The target is a family I36 peptidase inhibitor from Streptomycetaceae: MGEWMSARKKALVGLASAALVVGFTGTASAGSYNGKCESAGGGEVCIYRLANYGGGLYDTLYSKTTYSGSTYYGTSTAIDNTMSSVKNMDPDTLVYFYQYSGYTGALTGIPPGEQINQVPNDNTASSHCFGSNSACPN

The starting binder is a nanobody, numbered sequentially along its chain: QLQLVESGGGLVQAGGSLRLSCTASGSTRAMGWFRQGPGKEREFVAVIVVSNGRPYYVDSVKGRFTISRDNAKNTLYLQMNSLKSEDTAVYYCAALRPASGLYNYYWGKGTRVTVSS

In silico complex, binder last:
Amino acid sequence: MGEWMSARKKALVGLASAALVVGFTGTASAGSYNGKCESAGGGEVCIYRLANYGGGLYDTLYSKTTYSGSTYYGTSTAIDNTMSSVKNMDPDTLVYFYQYSGYTGALTGIPPGEQINQVPNDNTASSHCFGSNSACPN
Amino acid sequence: QLQLVESGGGLVQAGGSLRLSCTASGSTRAMGWFRQGPGKEREFVAVIVVSNGRPYYVDSVKGRFTISRDNAKNTLYLQMNSLKSEDTAVYYCAALRPASGLYNYYWGKGTRVTVSS
Repeated sequence: MGEWMSARKKALVGLASAALVVGFTGTASAGSYNGKCESAGGGEVCIYRLANYGGGLYDTLYSKTTYSGSTYYGTSTAIDNTMSSVKNMDPDTLVYFYQYSGYTGALTGIPPGEQINQVPNDNTASSHCFGSNSACPN
Repeated sequence: QLQLVESGGGLVQAGGSLRLSCTASGSTRAMGWFRQGPGKEREFVAVIVVSNGRPYYVDSVKGRFTISRDNAKNTLYLQMNSLKSEDTAVYYCAALRPASGLYNYYWGKGTRVTVSS
């Protein structure tokens, strides 16, 4: 189960339309951007506004090349440069966080299945990438 | 609290090698290295997952640095080869412990690596 969904995350490499199509047309929408931090579907990365997993959630199964223009679920609060805590619900894949859009300025890598209630570079991240995605520089 | 003690930093010429060590005082779920260069944010270098030994690296060190761990000694290593001036930084050992409710990185005091041209 998790390997199947992890391969889907990895397939986002070809960004290729196939990865996007699978992500949007599949019923594997275990809930990217639904306000729930879920382990189904290969496991989401869950980005929180405040330390200790509070203040708003951005949840996704996918890498995100820019945080600009995006908000925590159900709010108008920007995610760009505001993340303070994170859960990596993917049991197989490290998630990398970056200071700038386009996966540049590596900040931290969150090991599979780990959660961090205070990230080392508070209010700094602008993109993230699952390490199985070959579009990631890591 | 979990204590992390680094060693092995020093001055080395470009193209040279150093090996960093970090001994943890207790159990960990993951151990890794971060570094902070002059005027920069602390950045991820490498991490190893304790349960399965899988390593992960930032791209700028792949092929040059190798992270490893001696489970019996609870000691983390970073073998740094083909060093460049850009690798000059304070290197911090970091760890995640298995205790419930404590999901922060724990940090060592750091060990300085200076790569001279």

Every structure and outcome here is a computer prediction, with nothing measured in a lab.

How does a binder mutant with arginine 29 to lysine and tyrosine 105 to histidine fare against the starting design? It is predicted to fare worse. Originally, Arg29 forms a salt bridge with target Glu114, while Tyr105 hydrogen-bonds to the backbone of target Gly109 and rests against Ile116 and Pro120. The shorter replacements may not reach these partners, but the mutant cannot be placed reliably, and neither mutation can be singled out. The parent, meaning the best design so far, stays unchanged until a mutant beats it.

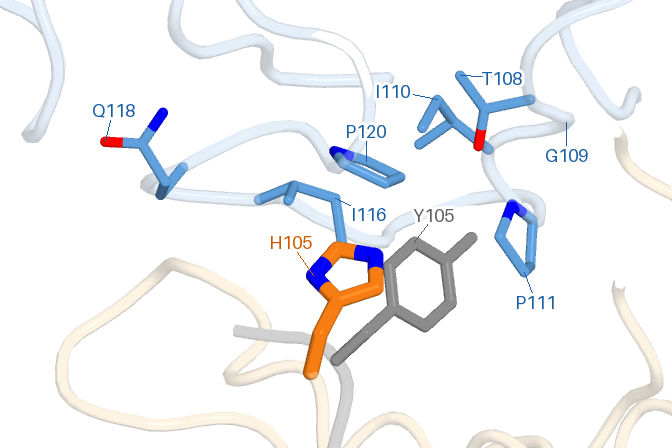
Tyrosine 105 to histidine is overlaid on the parent's pose, with the old side chain gray, the new one orange, and target residues, including Gly109, Ile116 and Pro120, blue. Throughout, dashed lines are the polar contacts of just the one model drawn; a bond that most other predictions lack is treated as absent in the text.

How would binding shift if the binder took on tyrosine 103 to tryptophan? It is predicted to weaken. Tyr103 lies against target Gln115 and shares a backbone-to-backbone hydrogen bond with target Asn117. The mutant's pose is uncertain, but a bulkier ring may disturb that close pairing.

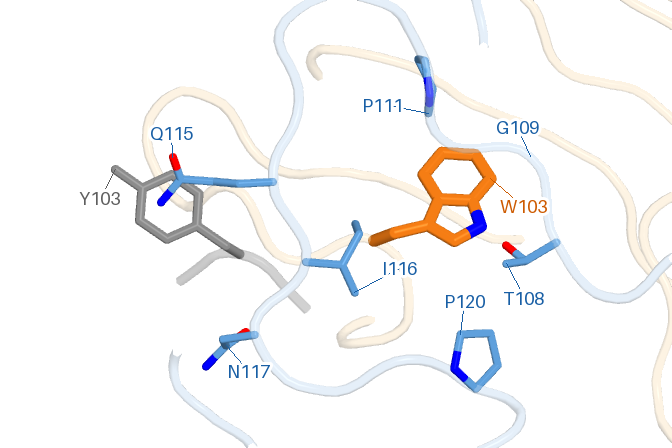
Tyrosine 103 to tryptophan is overlaid on the parent's pose near target Gln115 and Asn117.

Is tyrosine 56 to aspartate neutral for binding? No, it is predicted to be detrimental. Binder Tyr56 covers target Leu94 and Pro112. A short, charged side chain probably suits this nonpolar patch poorly, though aspartate's own contacts are unresolved.

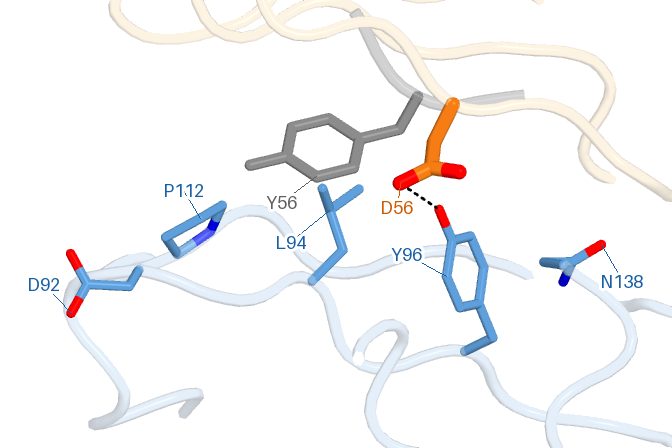
Tyrosine 56 to aspartate appears beside target Leu94 and Pro112.

How does the asparagine 104 to leucine mutant compare with the parent? It fares worse in the prediction. Binder Asn104 hydrogen-bonds to the backbone of target Gln118. Leucine's side chain cannot make that bond, which may explain why no clear binding arrangement emerges.

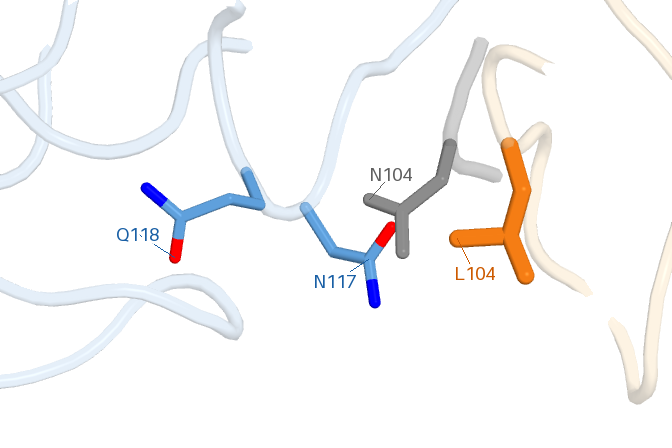
Asparagine 104 to leucine is overlaid on the parent's pose near target Asn117 and Gln118.

What happens to binding with valine 47 to alanine and tyrosine 105 to asparagine? It is expected to weaken. Binder Val47 sits against target Pro111, and Tyr105 reaches target Gly109, Ile116 and Pro120. Both mutations remove nonpolar surface, so either could loosen the fit, and the mutant's placement is unclear.

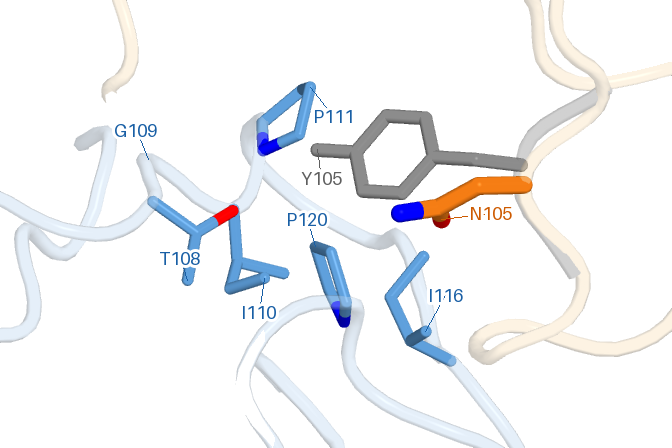
Tyrosine 105 to asparagine is overlaid on the parent's pose near target Gly109, Ile116 and Pro120.

Is tyrosine 103 to tryptophan with asparagine 104 to arginine a neutral change? No, the pair is computed to be harmful. The original residues engage target Gln115, Asn117 and Gln118, while their replacements have no dependable position. Tryptophan is already unfavorable alone, so arginine's own effect is unknown.

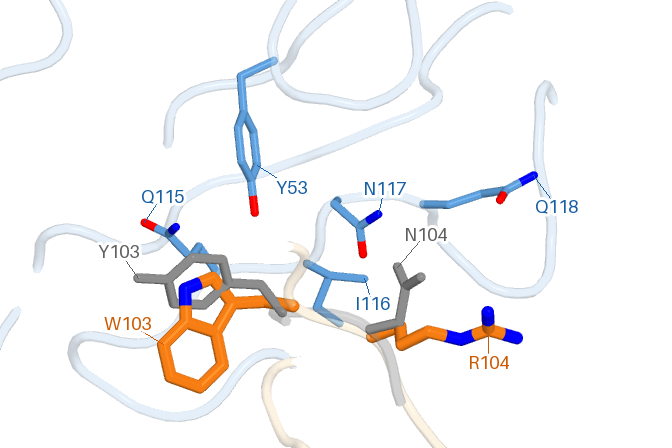
Tyrosine 103 to tryptophan and asparagine 104 to arginine appear with target Gln115, Asn117 and Gln118.

How does leucine 102 to glutamine fare against the parent? It is predicted to fare better. Binder Leu102 has no lasting contact, whereas Gln102 grazes target Asn52 and Asn117, and binder Asn104 gains a hydrogen bond to Asn117. An amide plausibly suits these polar loops better than a hydrocarbon does. This mutant becomes the parent.

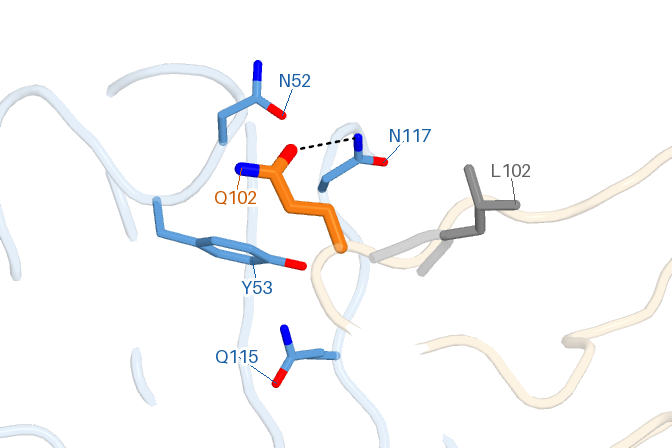
Leucine 102 to glutamine appears near target Asn52 and Asn117, with the old binder overlaid on the new pose.

How would binding respond to valine 50 to threonine plus serine 100 to glycine? It is predicted to weaken greatly. Neither binder position holds a consistent target contact in the parent, yet the mutant cannot be positioned with confidence. The contacts do not explain this.

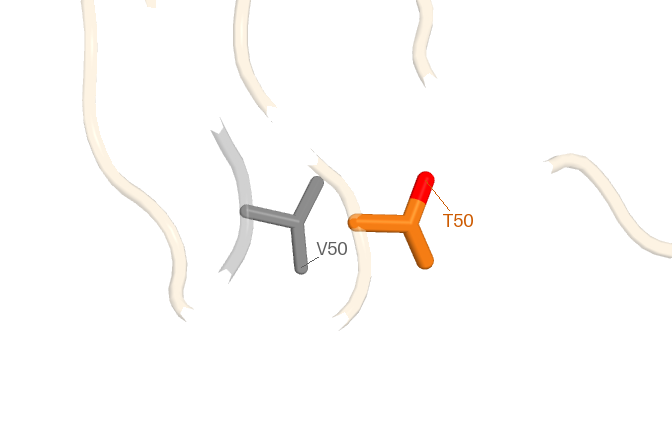
Valine 50 to threonine is shown, with no target residue close enough to draw.

Is alanine 30 to leucine neutral for binding? No, it is predicted to be very detrimental. Binder Ala30 only brushes target Pro111. Leucine's contacts are uncertain, but there may be too little room here for a larger side chain.

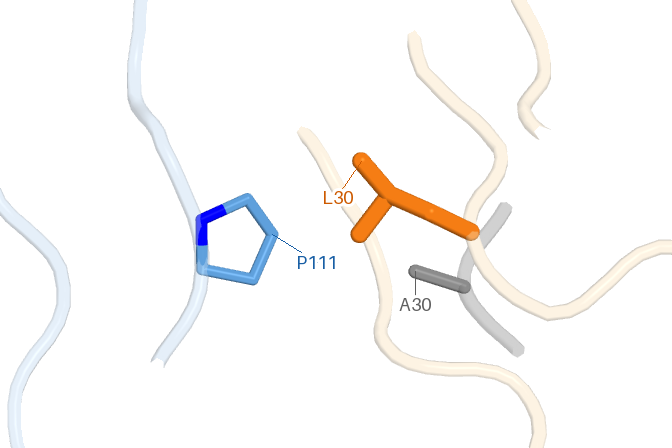
Alanine 30 to leucine appears beside target Pro111.

How does a mutant with arginine 29 to lysine and asparagine 104 to threonine fare? It fares far worse in the prediction. The parent's Arg29 pairs with target Glu114, and its Asn104 hydrogen-bonds to target Asn117. The mutant keeps charge and polarity but lacks a trustworthy pose, suggesting that reach or shape matters at one or both positions.

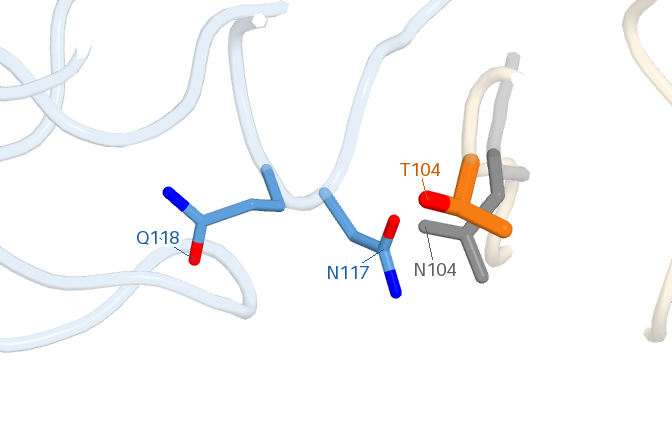
Asparagine 104 to threonine appears with target Asn117 and Gln118.

How would alanine 30 to valine with valine 49 to alanine shift binding? It is expected to weaken sharply. Both original binder residues lightly touch target Pro111, and Val49 also skims Pro112. The new contacts are unresolved, and crowding at position 30 or lost support at 49 could be responsible.

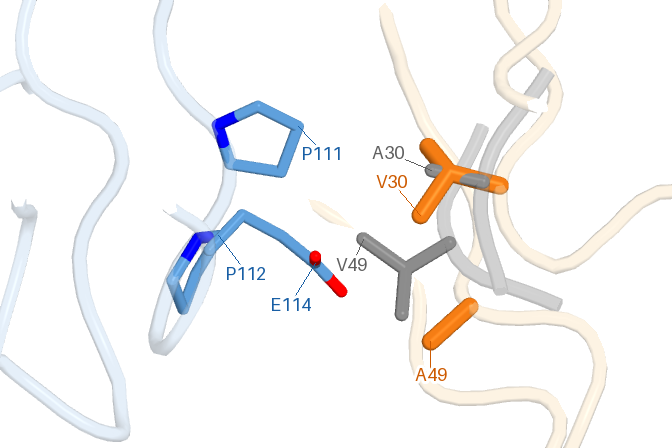
Alanine 30 to valine and valine 49 to alanine appear near target Pro111 and Pro112.

Is arginine 29 to asparagine a neutral mutation? No, the predicted loss is large, and the binder's placement becomes doubtful. Short, uncharged asparagine cannot replace Arg29's salt bridge to target Glu114. This single mutation suggests that the bridge is an important anchor.

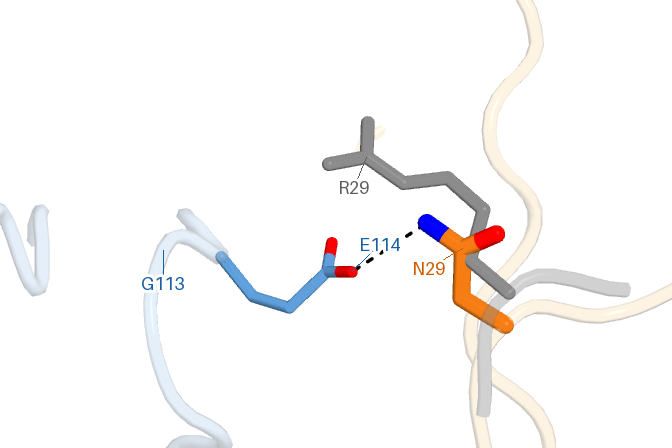
Arginine 29 to asparagine appears beside target Gly113 and Glu114.

How does valine 50 to threonine fare on its own? It is predicted to fare worse. Neither side chain steadily touches the target, but binder Tyr103 and Asn104 both lose hydrogen bonds to target Asn117. The added hydroxyl may act indirectly, by altering the binder's own packing.

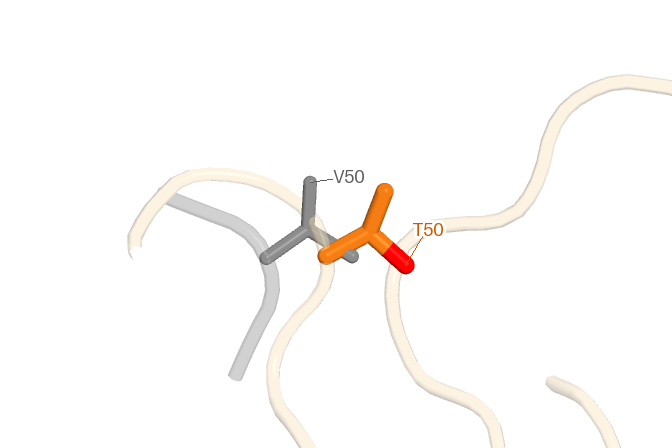
Valine 50 to threonine is shown, with no target residue within drawing range.

What would serine 100 to glycine alone do to binding? It is predicted to weaken it greatly. Binder Ser100 has no stable target contact and the mutant has no reliable pose, so contacts offer no explanation. Glycine may make the loop bearing binder residues 102 to 105 too flexible.

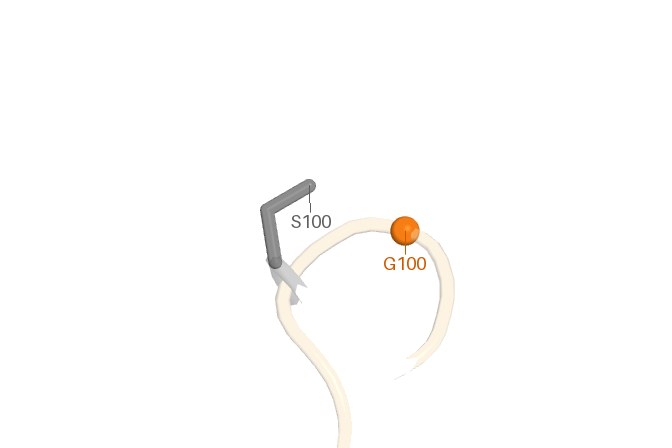
Serine 100 to glycine is overlaid on the parent's pose, with no target residue nearby.

Is tyrosine 103 to tryptophan neutral now that the parent carries Gln102? No, it is computed to be strongly detrimental. Tyr103 still meets target Gln115 and Asn117, and tryptophan again leaves the complex ill-defined. The larger ring seems unsuitable with either neighbor at position 102.

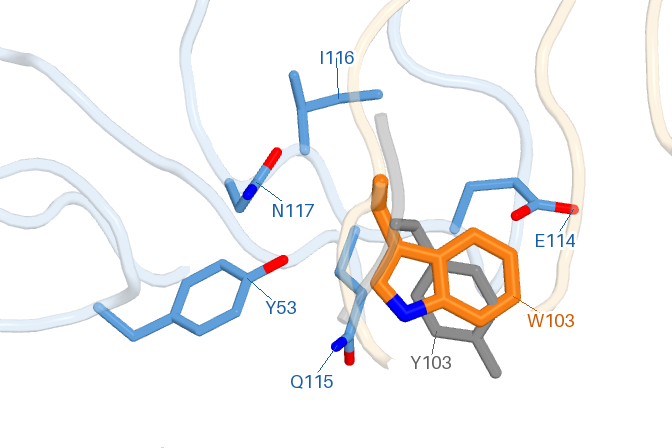
Tyrosine 103 to tryptophan appears with target Tyr53, Gln115 and Asn117.

How does alanine 30 to lysine with tyrosine 105 to histidine compare with the parent? It is predicted to fare far worse. Binder Ala30 borders target Pro111, and Tyr105 contacts target Gly109, Ile116 and Pro120. With no convincing mutant pose, added bulk at 30 and a smaller ring at 105 both remain possible causes.

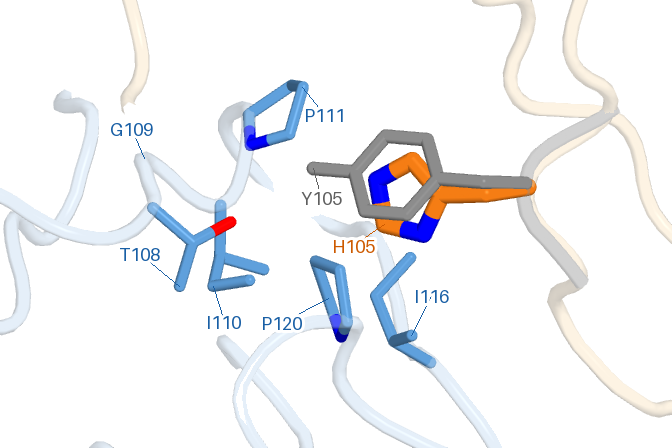
Tyrosine 105 to histidine is overlaid on the parent's pose beside target Gly109, Ile116 and Pro120.

How would binding shift with serine 51 to arginine and proline 98 to glutamate? It is predicted to strengthen greatly. Neither binder position consistently touches the target, before or after. Elsewhere, binder Arg29 settles against target Glu114, Phe44 gains a backbone-to-backbone hydrogen bond with target Ala106, and Tyr103 adds a backbone hydrogen bond to target Asn117. Binder Glu43 loses its contact with Ala106, and Asn104 its bond to Asn117. The benefit is probably indirect, perhaps through loop shape, and cannot be assigned to either mutation. Both are kept.

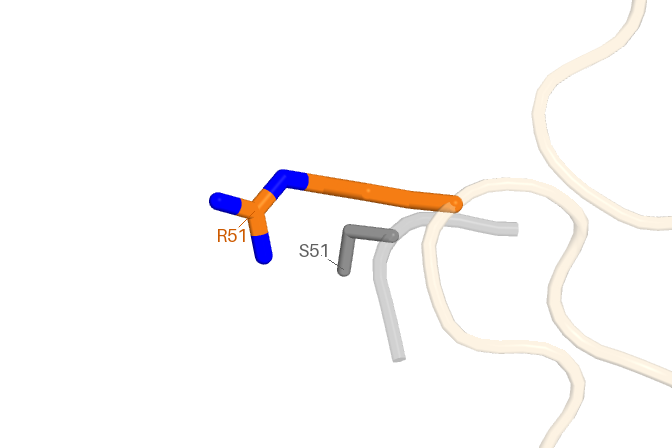
Serine 51 to arginine is shown, with no target residue close enough to draw.

The best design overall carries serine 51 to arginine, proline 98 to glutamate and leucine 102 to glutamine: QLQLVESGGGLVQAGGSLRLSCTASGSTRAMGWFRQGPGKEREFVAVIVVRNGRPYYVDSVKGRFTISRDNAKNTLYLQMNSLKSEDTAVYYCAALREASGQYNYYWGKGTRVTVSS

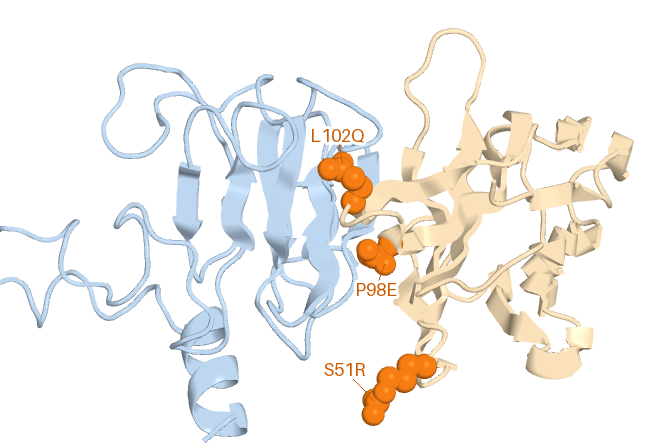
The final complex shows the target in pale blue and the binder in pale orange, with the mutated side chains as orange spheres.

Against this target, the predictions favor a binder that covers nonpolar patches and bonds to exposed backbone. They favor arginine at 29 for target Glu114, an aromatic ring at 56 for target Leu94 and Pro112, and tyrosine at 103 along target Gln115 and Asn117. Amides suit binder positions 102 and 104, which in the final design hydrogen-bond to target Asn117 and the Gln118 backbone, respectively.

Binder Tyr105 also appears valuable, though it is never mutated alone. Binder Phe34, Phe44, Leu96 and Trp107 supply further nonpolar contact but are untested. Away from direct contact, the predictions favor Arg51 and Glu98 together, with Val50 and Ser100 retained. They disfavor extra bulk at binder position 30, tryptophan at 103, aspartate at 56, leucine at 104 and a short, uncharged residue at 29.